Substitutions in a minibinder against a PTS system IIA protein

The target was the PTS system mannose/fructose/sorbose family IIA component domain protein from Eubacteriales.

Target sequence: MVAIIIGTHGNFSEELVRSSEMIFGKQSNVGYITFKQGEGLEELAAKYSVVMDQLYTDDGVLFMVDLFGGSTYNAASMIALENENMDVVTGVNLPMLIETFESMSFSNVQELKEIAITAGLASVKSLKDTEVNDL

Starting binder sequence: GKKLTVFINILDLKDGKSEVNITHVDPDDGSDKPISYIVDHILTDDDIDELIEEVAEEYFGSSEGVSVTMLRHGFYRLVMLEKEI

Backbone model:
Amino acid sequence: MVAIIIGTHGNFSEELVRSSEMIFGKQSNVGYITFKQGEGLEELAAKYSVVMDQLYTDDGVLFMVDLFGGSTYNAASMIALENENMDVVTGVNLPMLIETFESMSFSNVQELKEIAITAGLASVKSLKDTEVNDL
Amino acid sequence: GKKLTVFINILDLKDGKSEVNITHVDPDDGSDKPISYIVDHILTDDDIDELIEEVAEEYFGSSEGVSVTMLRHGFYRLVMLEKEI
């Protein structure tokens, strides 16, 4: 089972997990970190490390973060670049979590990353731009 | 004290453009300070070297004494080396 770690500015990661539990139920092998004002890269890296120690990481880790290029992304990316069974996806949203949790017990990290990206992109719609992909 | 660290992230886009992201933690208030913009072409290695030098000048006041680590092609970490007198 791949480990999932959600990293966000502020408490967004915690609330995303709580919201996902309302829809999908309680999950195992899922953790989160919060990036608080006044913290830096060292504090973030330590928070990721603490969470990783609490999870089963032998099958890999997928980091799901809020902002491309932000400190949550950069700290996770430095960890993930040292291990080929780790990856980082950005723009985390509730549909991404739901699809990821459904698949995490039977997908490897790369498959799970593609599932997360597909779910996140597909979930974003406009009421008035509702044309489906018919090409 | 906290040292200023700057990250540069460059992503090649499918339309032949590049996304450039430059992020640091503000040493005074601790807030995360990302800047993002689009360039109208795929950055070459020479373009990247020029960008790194410009970012070093902007954030550290000089490219001299700035340590640049390539974490992966398109992903760079910049820190100031401490000077001993």

All structures and binding effects here are model predictions, so experiments might show something different.

Following P34M/R77I, the first trial, the complex was predicted to be more stable. On the binder's third strand, Pro34 had only grazed target Leu67, whereas Met34 rested against both Leu67 and Gly69. On the fifth strand, Arg77 had touched target Met78, but Ile77 found no lasting partner. Among other shifts, binder Tyr76 gained a hydrogen bond to target Tyr73. Methionine's nonpolar reach may have helped, though neither substitution was tested alone. Both were carried forward.

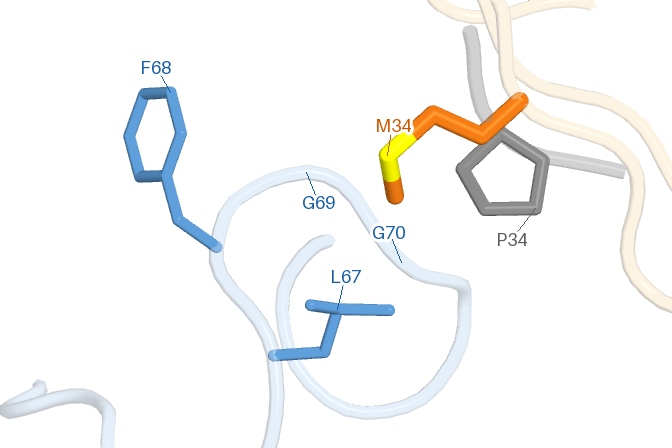
P34M, with the old side chain in gray, the new one in orange, and target Leu67, Phe68, Gly69 and Gly70 in blue. These views use one predicted model apiece and draw its polar contacts as dashes; the text follows the consensus of the predictions, so the two can differ.

In the D32E variant, predicted binding was stronger than in the best design so far. Like the aspartate before it, Glu32 on the binder's third strand hydrogen-bonded to target His9 and Ser71 and lay against Phe35, but some packing moved from Ser71 to Gly70. Binder Lys3 also gained a salt bridge to target Glu42. The extra carbon may have let the acid reach its partners more comfortably. D32E was kept.

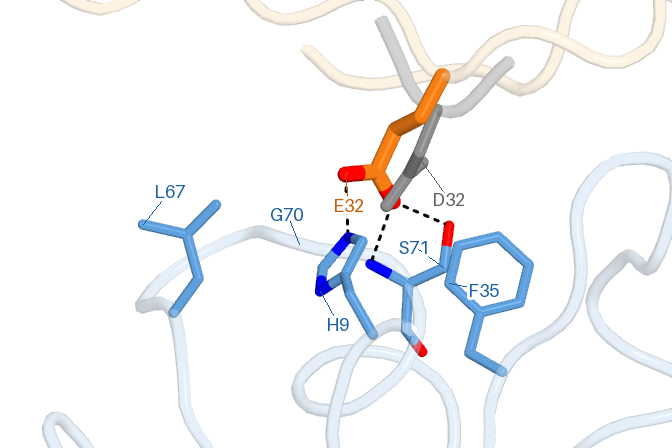
D32E beside target His9, Phe35, Gly70 and Ser71.

When V25H was modeled, the complex was destabilized. Val25, on the binder's second strand, had hardly reached the target, while His25 pressed against target Phe35. However, binder Glu32 lost its own contact with that ring, and the backbone hydrogen bonds from binder Asp29 and Gly30 to target Gln37 and Gly38 disappeared. The larger side chain may have crowded its neighbors.

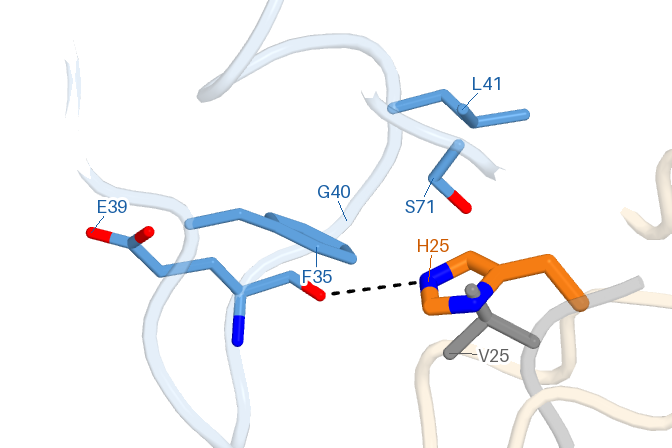
V25H near target Phe35, Glu39 and Ser71.

By the model's reckoning, the L78W variant was a far weaker binder than the best design so far. Leu78, on the binder's fifth strand, had nestled against Ser77, Met78 and Leu81 of a target helix. Tryptophan kept the latter two and hydrogen-bonded to target Asn74, but binder Phe7 left target Met78, and the backbone bonds to target Gln37 and Gly38 broke. The ring was probably too bulky for this spot.

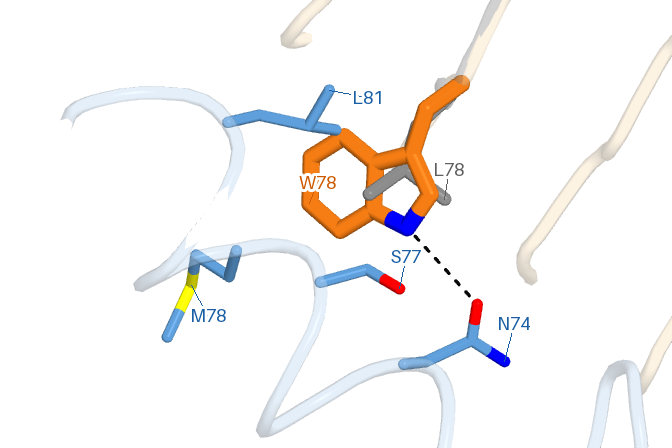
L78W against target Asn74, Ser77, Met78 and Leu81.

M34I/M80L was a predicted loss for binding. Binder Ile34 still touched target Leu67, while position 80, on the fifth strand, traded target Met78 for Leu41. The backbone bond between binder Gly30 and target Gly38 was also lost. Branched side chains may fit less easily than flexible methionine, but the cost could not be assigned to either substitution.

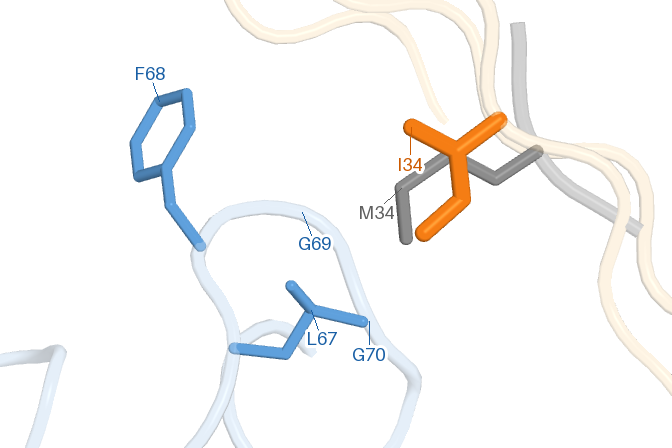
M34I beside target Leu67, Phe68, Gly69 and Gly70.

Following F7N/L78F, the modeled complex was far less stable. The binder could not be placed reliably, so there were no new contacts to read. Phe7, on its first strand, had covered target Leu41, Asn74 and Met78, a largely nonpolar patch that asparagine would probably suit poorly. Enlarging binder Leu78 may also have contributed.

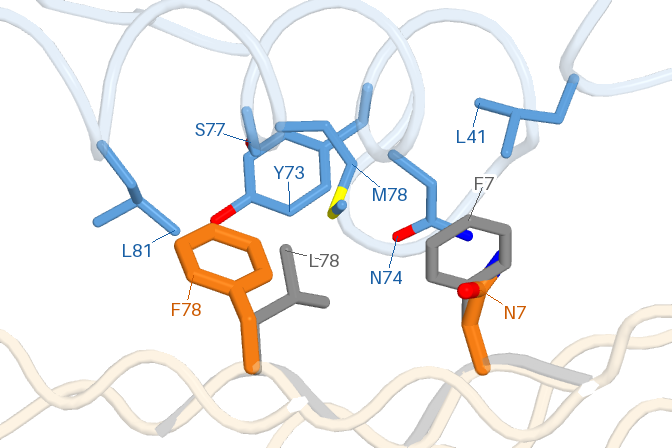
F7N/L78F laid onto the earlier design's pose, with target Leu41, Asn74, Met78 and Leu81.

In the I35V/L78N variant, computed binding was much weaker than in the best design so far. The binder sat differently on the target, with Asn78 holding none of leucine's helix contacts. On its third strand, Val35 just brushed target Asn74, where isoleucine had made no lasting contact. Losing leucine's nonpolar surface seemed the likelier cause, though this pair could not establish that.

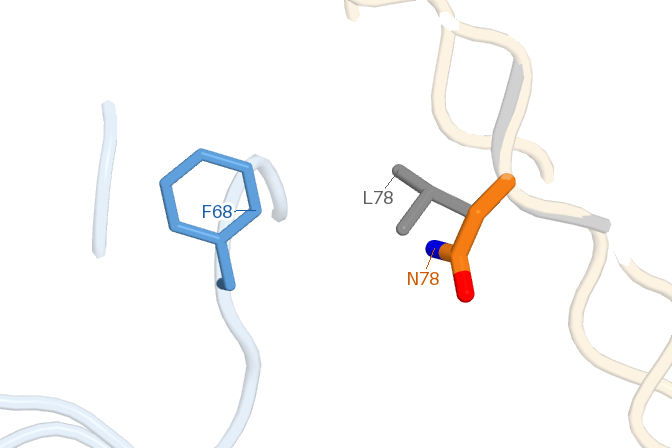
L78N with target Phe68, the old binder laid onto the new pose.

When M34H was modeled, the complex was greatly destabilized. Binder His34 still lay against target Leu67, but binder Phe7 lost target Met78 and binder Asp29 lost its backbone bond to target Gln37. New contacts elsewhere did not compensate. A rigid, polar ring was presumably a poor replacement for a pliable, nonpolar chain beside this target loop.

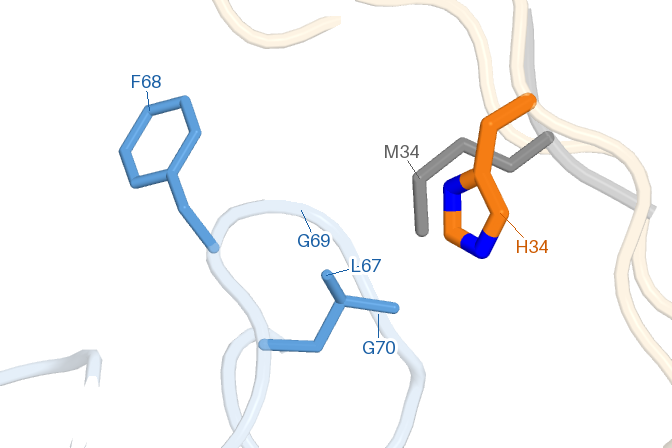
M34H beside target Leu67, Phe68, Gly69 and Gly70.

By the model's reckoning, the D49E variant was about as good a binder as the best design so far. Neither acid at this site on the binder's first helix made steady contact with the target, which probably explains the indifference, although binder Glu32 lost its packing against target Gly70. The substitution was not kept.

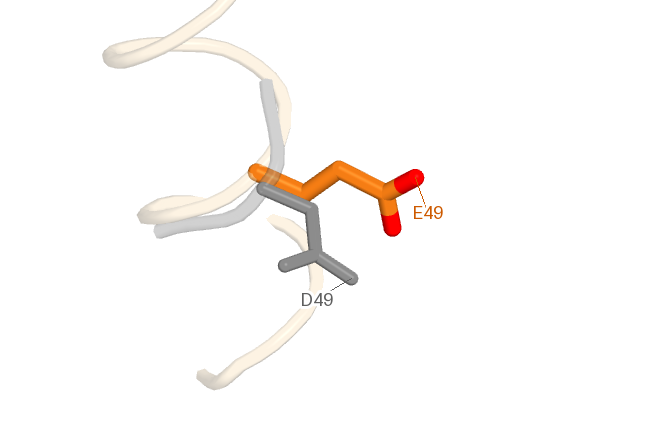
D49E, with no target residue close enough to draw.

M80Q was a large predicted loss for binding. Binder Met80 had leaned on target Met78, whereas glutamine only skimmed target Leu41. The binder shifted, its Phe7 parting from target Asn74 and Met78, and its Lys3 from target Glu42. Glutamine is close to methionine in size, so its polar tip was the likely problem.

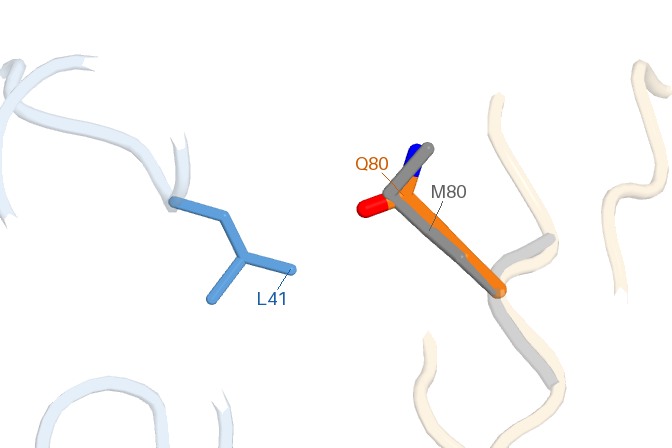
M80Q with target Leu41, the old binder laid onto the new pose.

Following F7D/H73L, the complex was predicted to be much less stable, with no dependable arrangement of the chains. Aspartate put a charge where binder Phe7 had met target Leu41 and Met78, and burying a charge is usually costly. His73, on the binder's fourth strand, had only grazed target Leu81, making it the lesser suspect, though the effects were not separated.

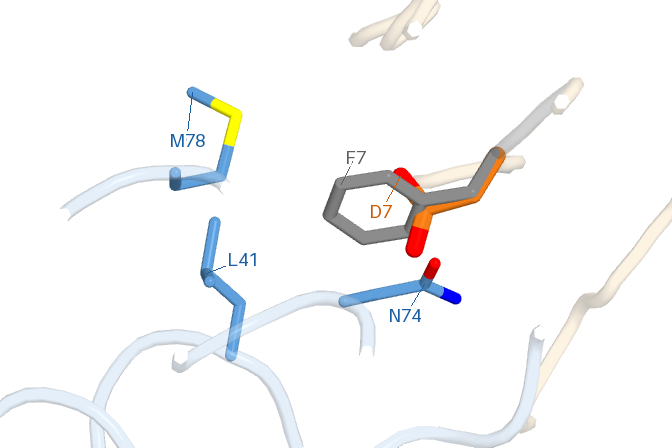
F7D laid onto the earlier design's pose, with target Leu41, Asn74 and Met78.

In the E32Y variant, predicted binding was far weaker than in the best design so far. The model could not settle on a position for the binder. A bulky, neutral tyrosine probably could not reproduce the hydrogen bonds that binder Glu32 had made with target His9 and Ser71.

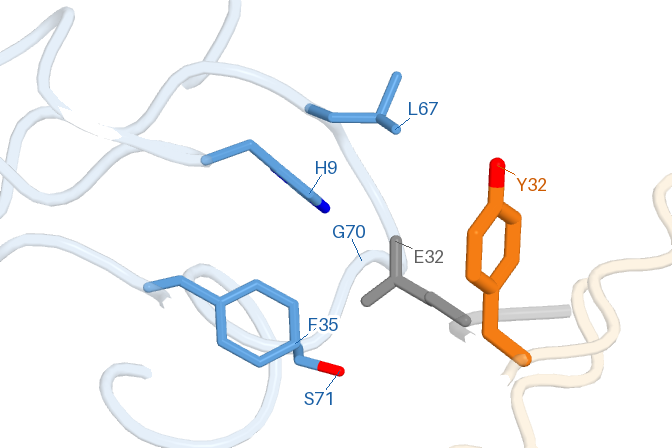
E32Y laid onto the earlier design's pose, with target His9, Phe35 and Ser71.

When M80G was modeled, the complex was severely destabilized, and the binder's placement became uncertain. Glycine removed the side chain that had met target Met78, and it also tends to weaken strands. Together with M80Q, this suggested that binder position 80 needed nonpolar bulk.

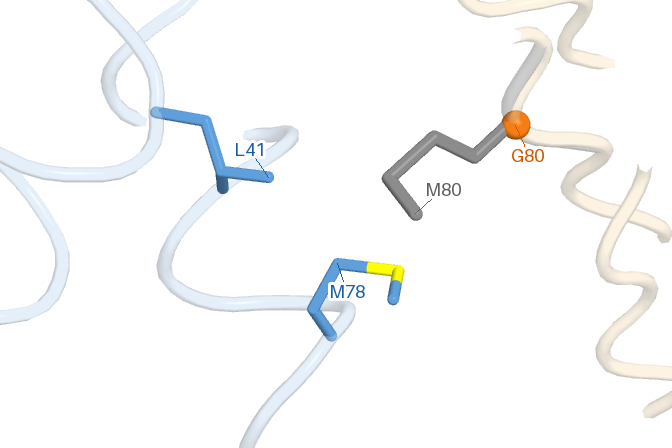
M80G laid onto the earlier design's pose, with target Leu41 and Met78.

By the model's reckoning, the F7I/N9F variant bound far more weakly than the best design so far, and it gave no trustworthy structure of the complex. Asn9, on the binder's first strand, had touched target Phe68 and hydrogen-bonded to Asn74, a bond that phenylalanine's side chain cannot make. Isoleucine kept binder position 7 nonpolar but removed its broad ring. Either loss might have been responsible.

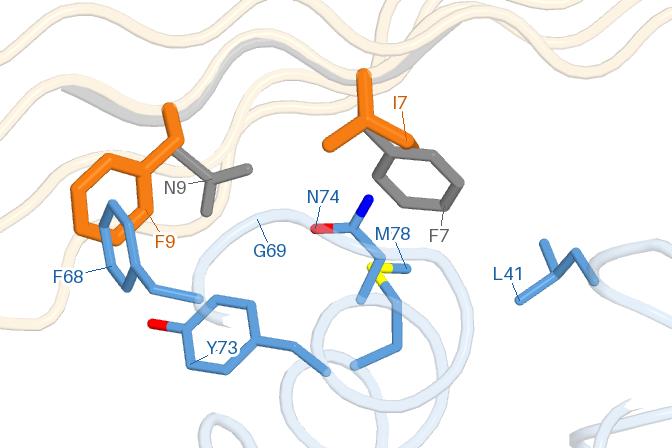
F7I/N9F laid onto the earlier design's pose, with target Leu41, Phe68, Asn74 and Met78.

N21Y was a predicted gain for binding. On the binder's second strand, Asn21 had sat against target Gly69. Tyr21 instead lay against target Phe68, while binder Met34 picked up the Gly69 contact. Pairing aromatic rings plausibly buried more nonpolar surface. N21Y was carried forward.

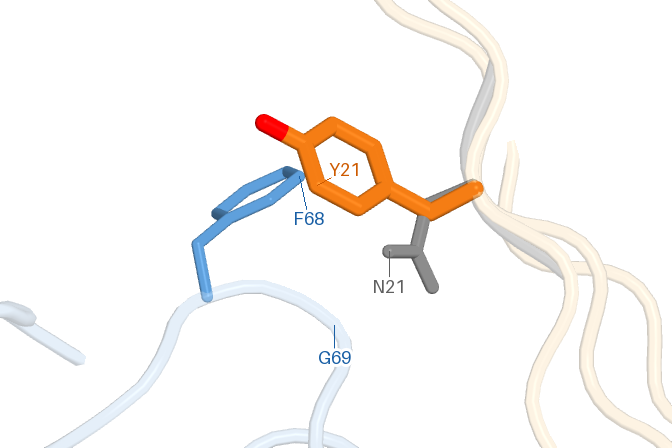
N21Y beside target Phe68 and Gly69.

Following T23I/D29L, the computed complex was far less stable. Thr23, on the binder's second strand, had hydrogen-bonded to the backbone of target Gly69. Isoleucine, lacking a hydroxyl, merely rested against Gly69 and Gly70. In a binder loop, Leu29 kept the backbone bond to target Gln37. The lost threonine bond was the more visible explanation, but removing the aspartate may also have mattered.

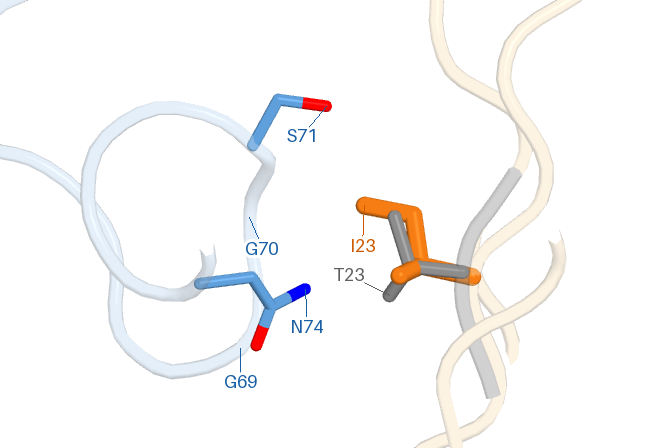
T23I near target Gly69, Gly70, Ser71 and Asn74.

In the E32Q variant, predicted binding was much weaker than in the best design so far. Binder Gln32 still hydrogen-bonded to target His9 and Ser71, but no longer packed against His9, Phe35 or Gly70. The backbone bonds to target Gln37 and Gly38 vanished, and new contacts with target Leu41 and Phe68 did not make up the difference. Since glutamine nearly matches glutamate in shape, the negative charge probably mattered.

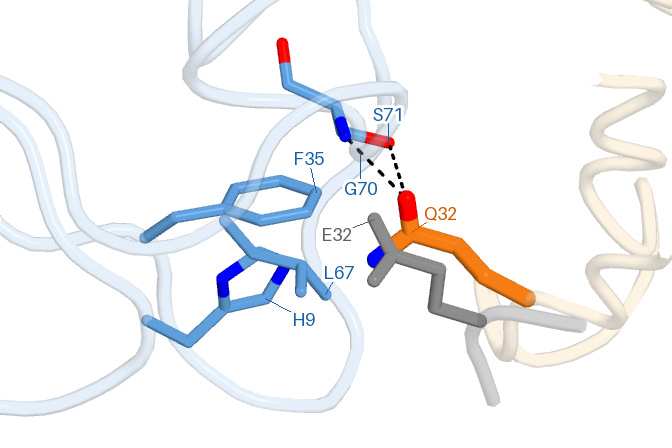
E32Q beside target His9, Phe35, Gly70 and Ser71.

The best design overall carried N21Y/D32E/P34M/R77I. It was predicted to bind far better than the starting design, with a confidently modeled interface.

Final binder sequence: GKKLTVFINILDLKDGKSEVYITHVDPDDGSEKMISYIVDHILTDDDIDELIEEVAEEYFGSSEGVSVTMLRHGFYILVMLEKEI

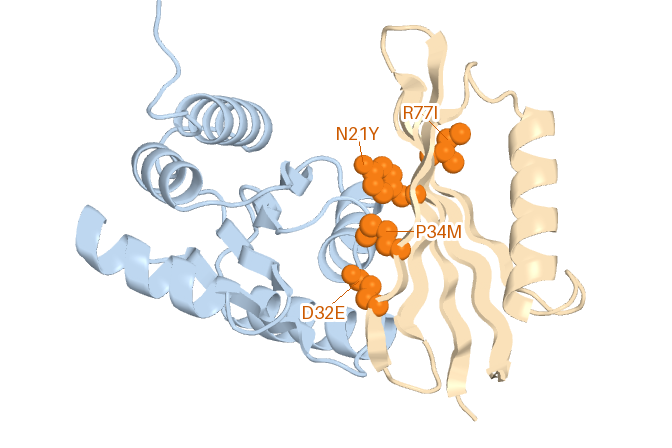
The whole final complex, with the target in pale blue, the binder in pale orange, and side chains that differ from the start as orange spheres.

Against this target, the predictions favor a sheet that presents well-fitted nonpolar side chains: binder Phe7, Leu78 and Met80 over the patch formed by target Leu41, Met78 and Leu81. Along the target loop from Leu67 to Gly70, they favor a flexible methionine at binder position 34 and an aromatic ring at 21. Facing target His9 and Ser71, they favor an acid at binder position 32, preferably glutamate. The small hydrogen-bonding side chains of binder Asn9 and Thr23 also look worth keeping, although they, like Phe7, were only changed alongside other residues.

The predictions argue against polar replacements at binder positions 34 and 80, glycine at 80, a neutral residue at 32, and added bulk at 25 or 78. They also favor preserving the backbone bonds to target Gln37 and Gly38, since several variants that gained a new contact while losing these were predicted to bind more weakly.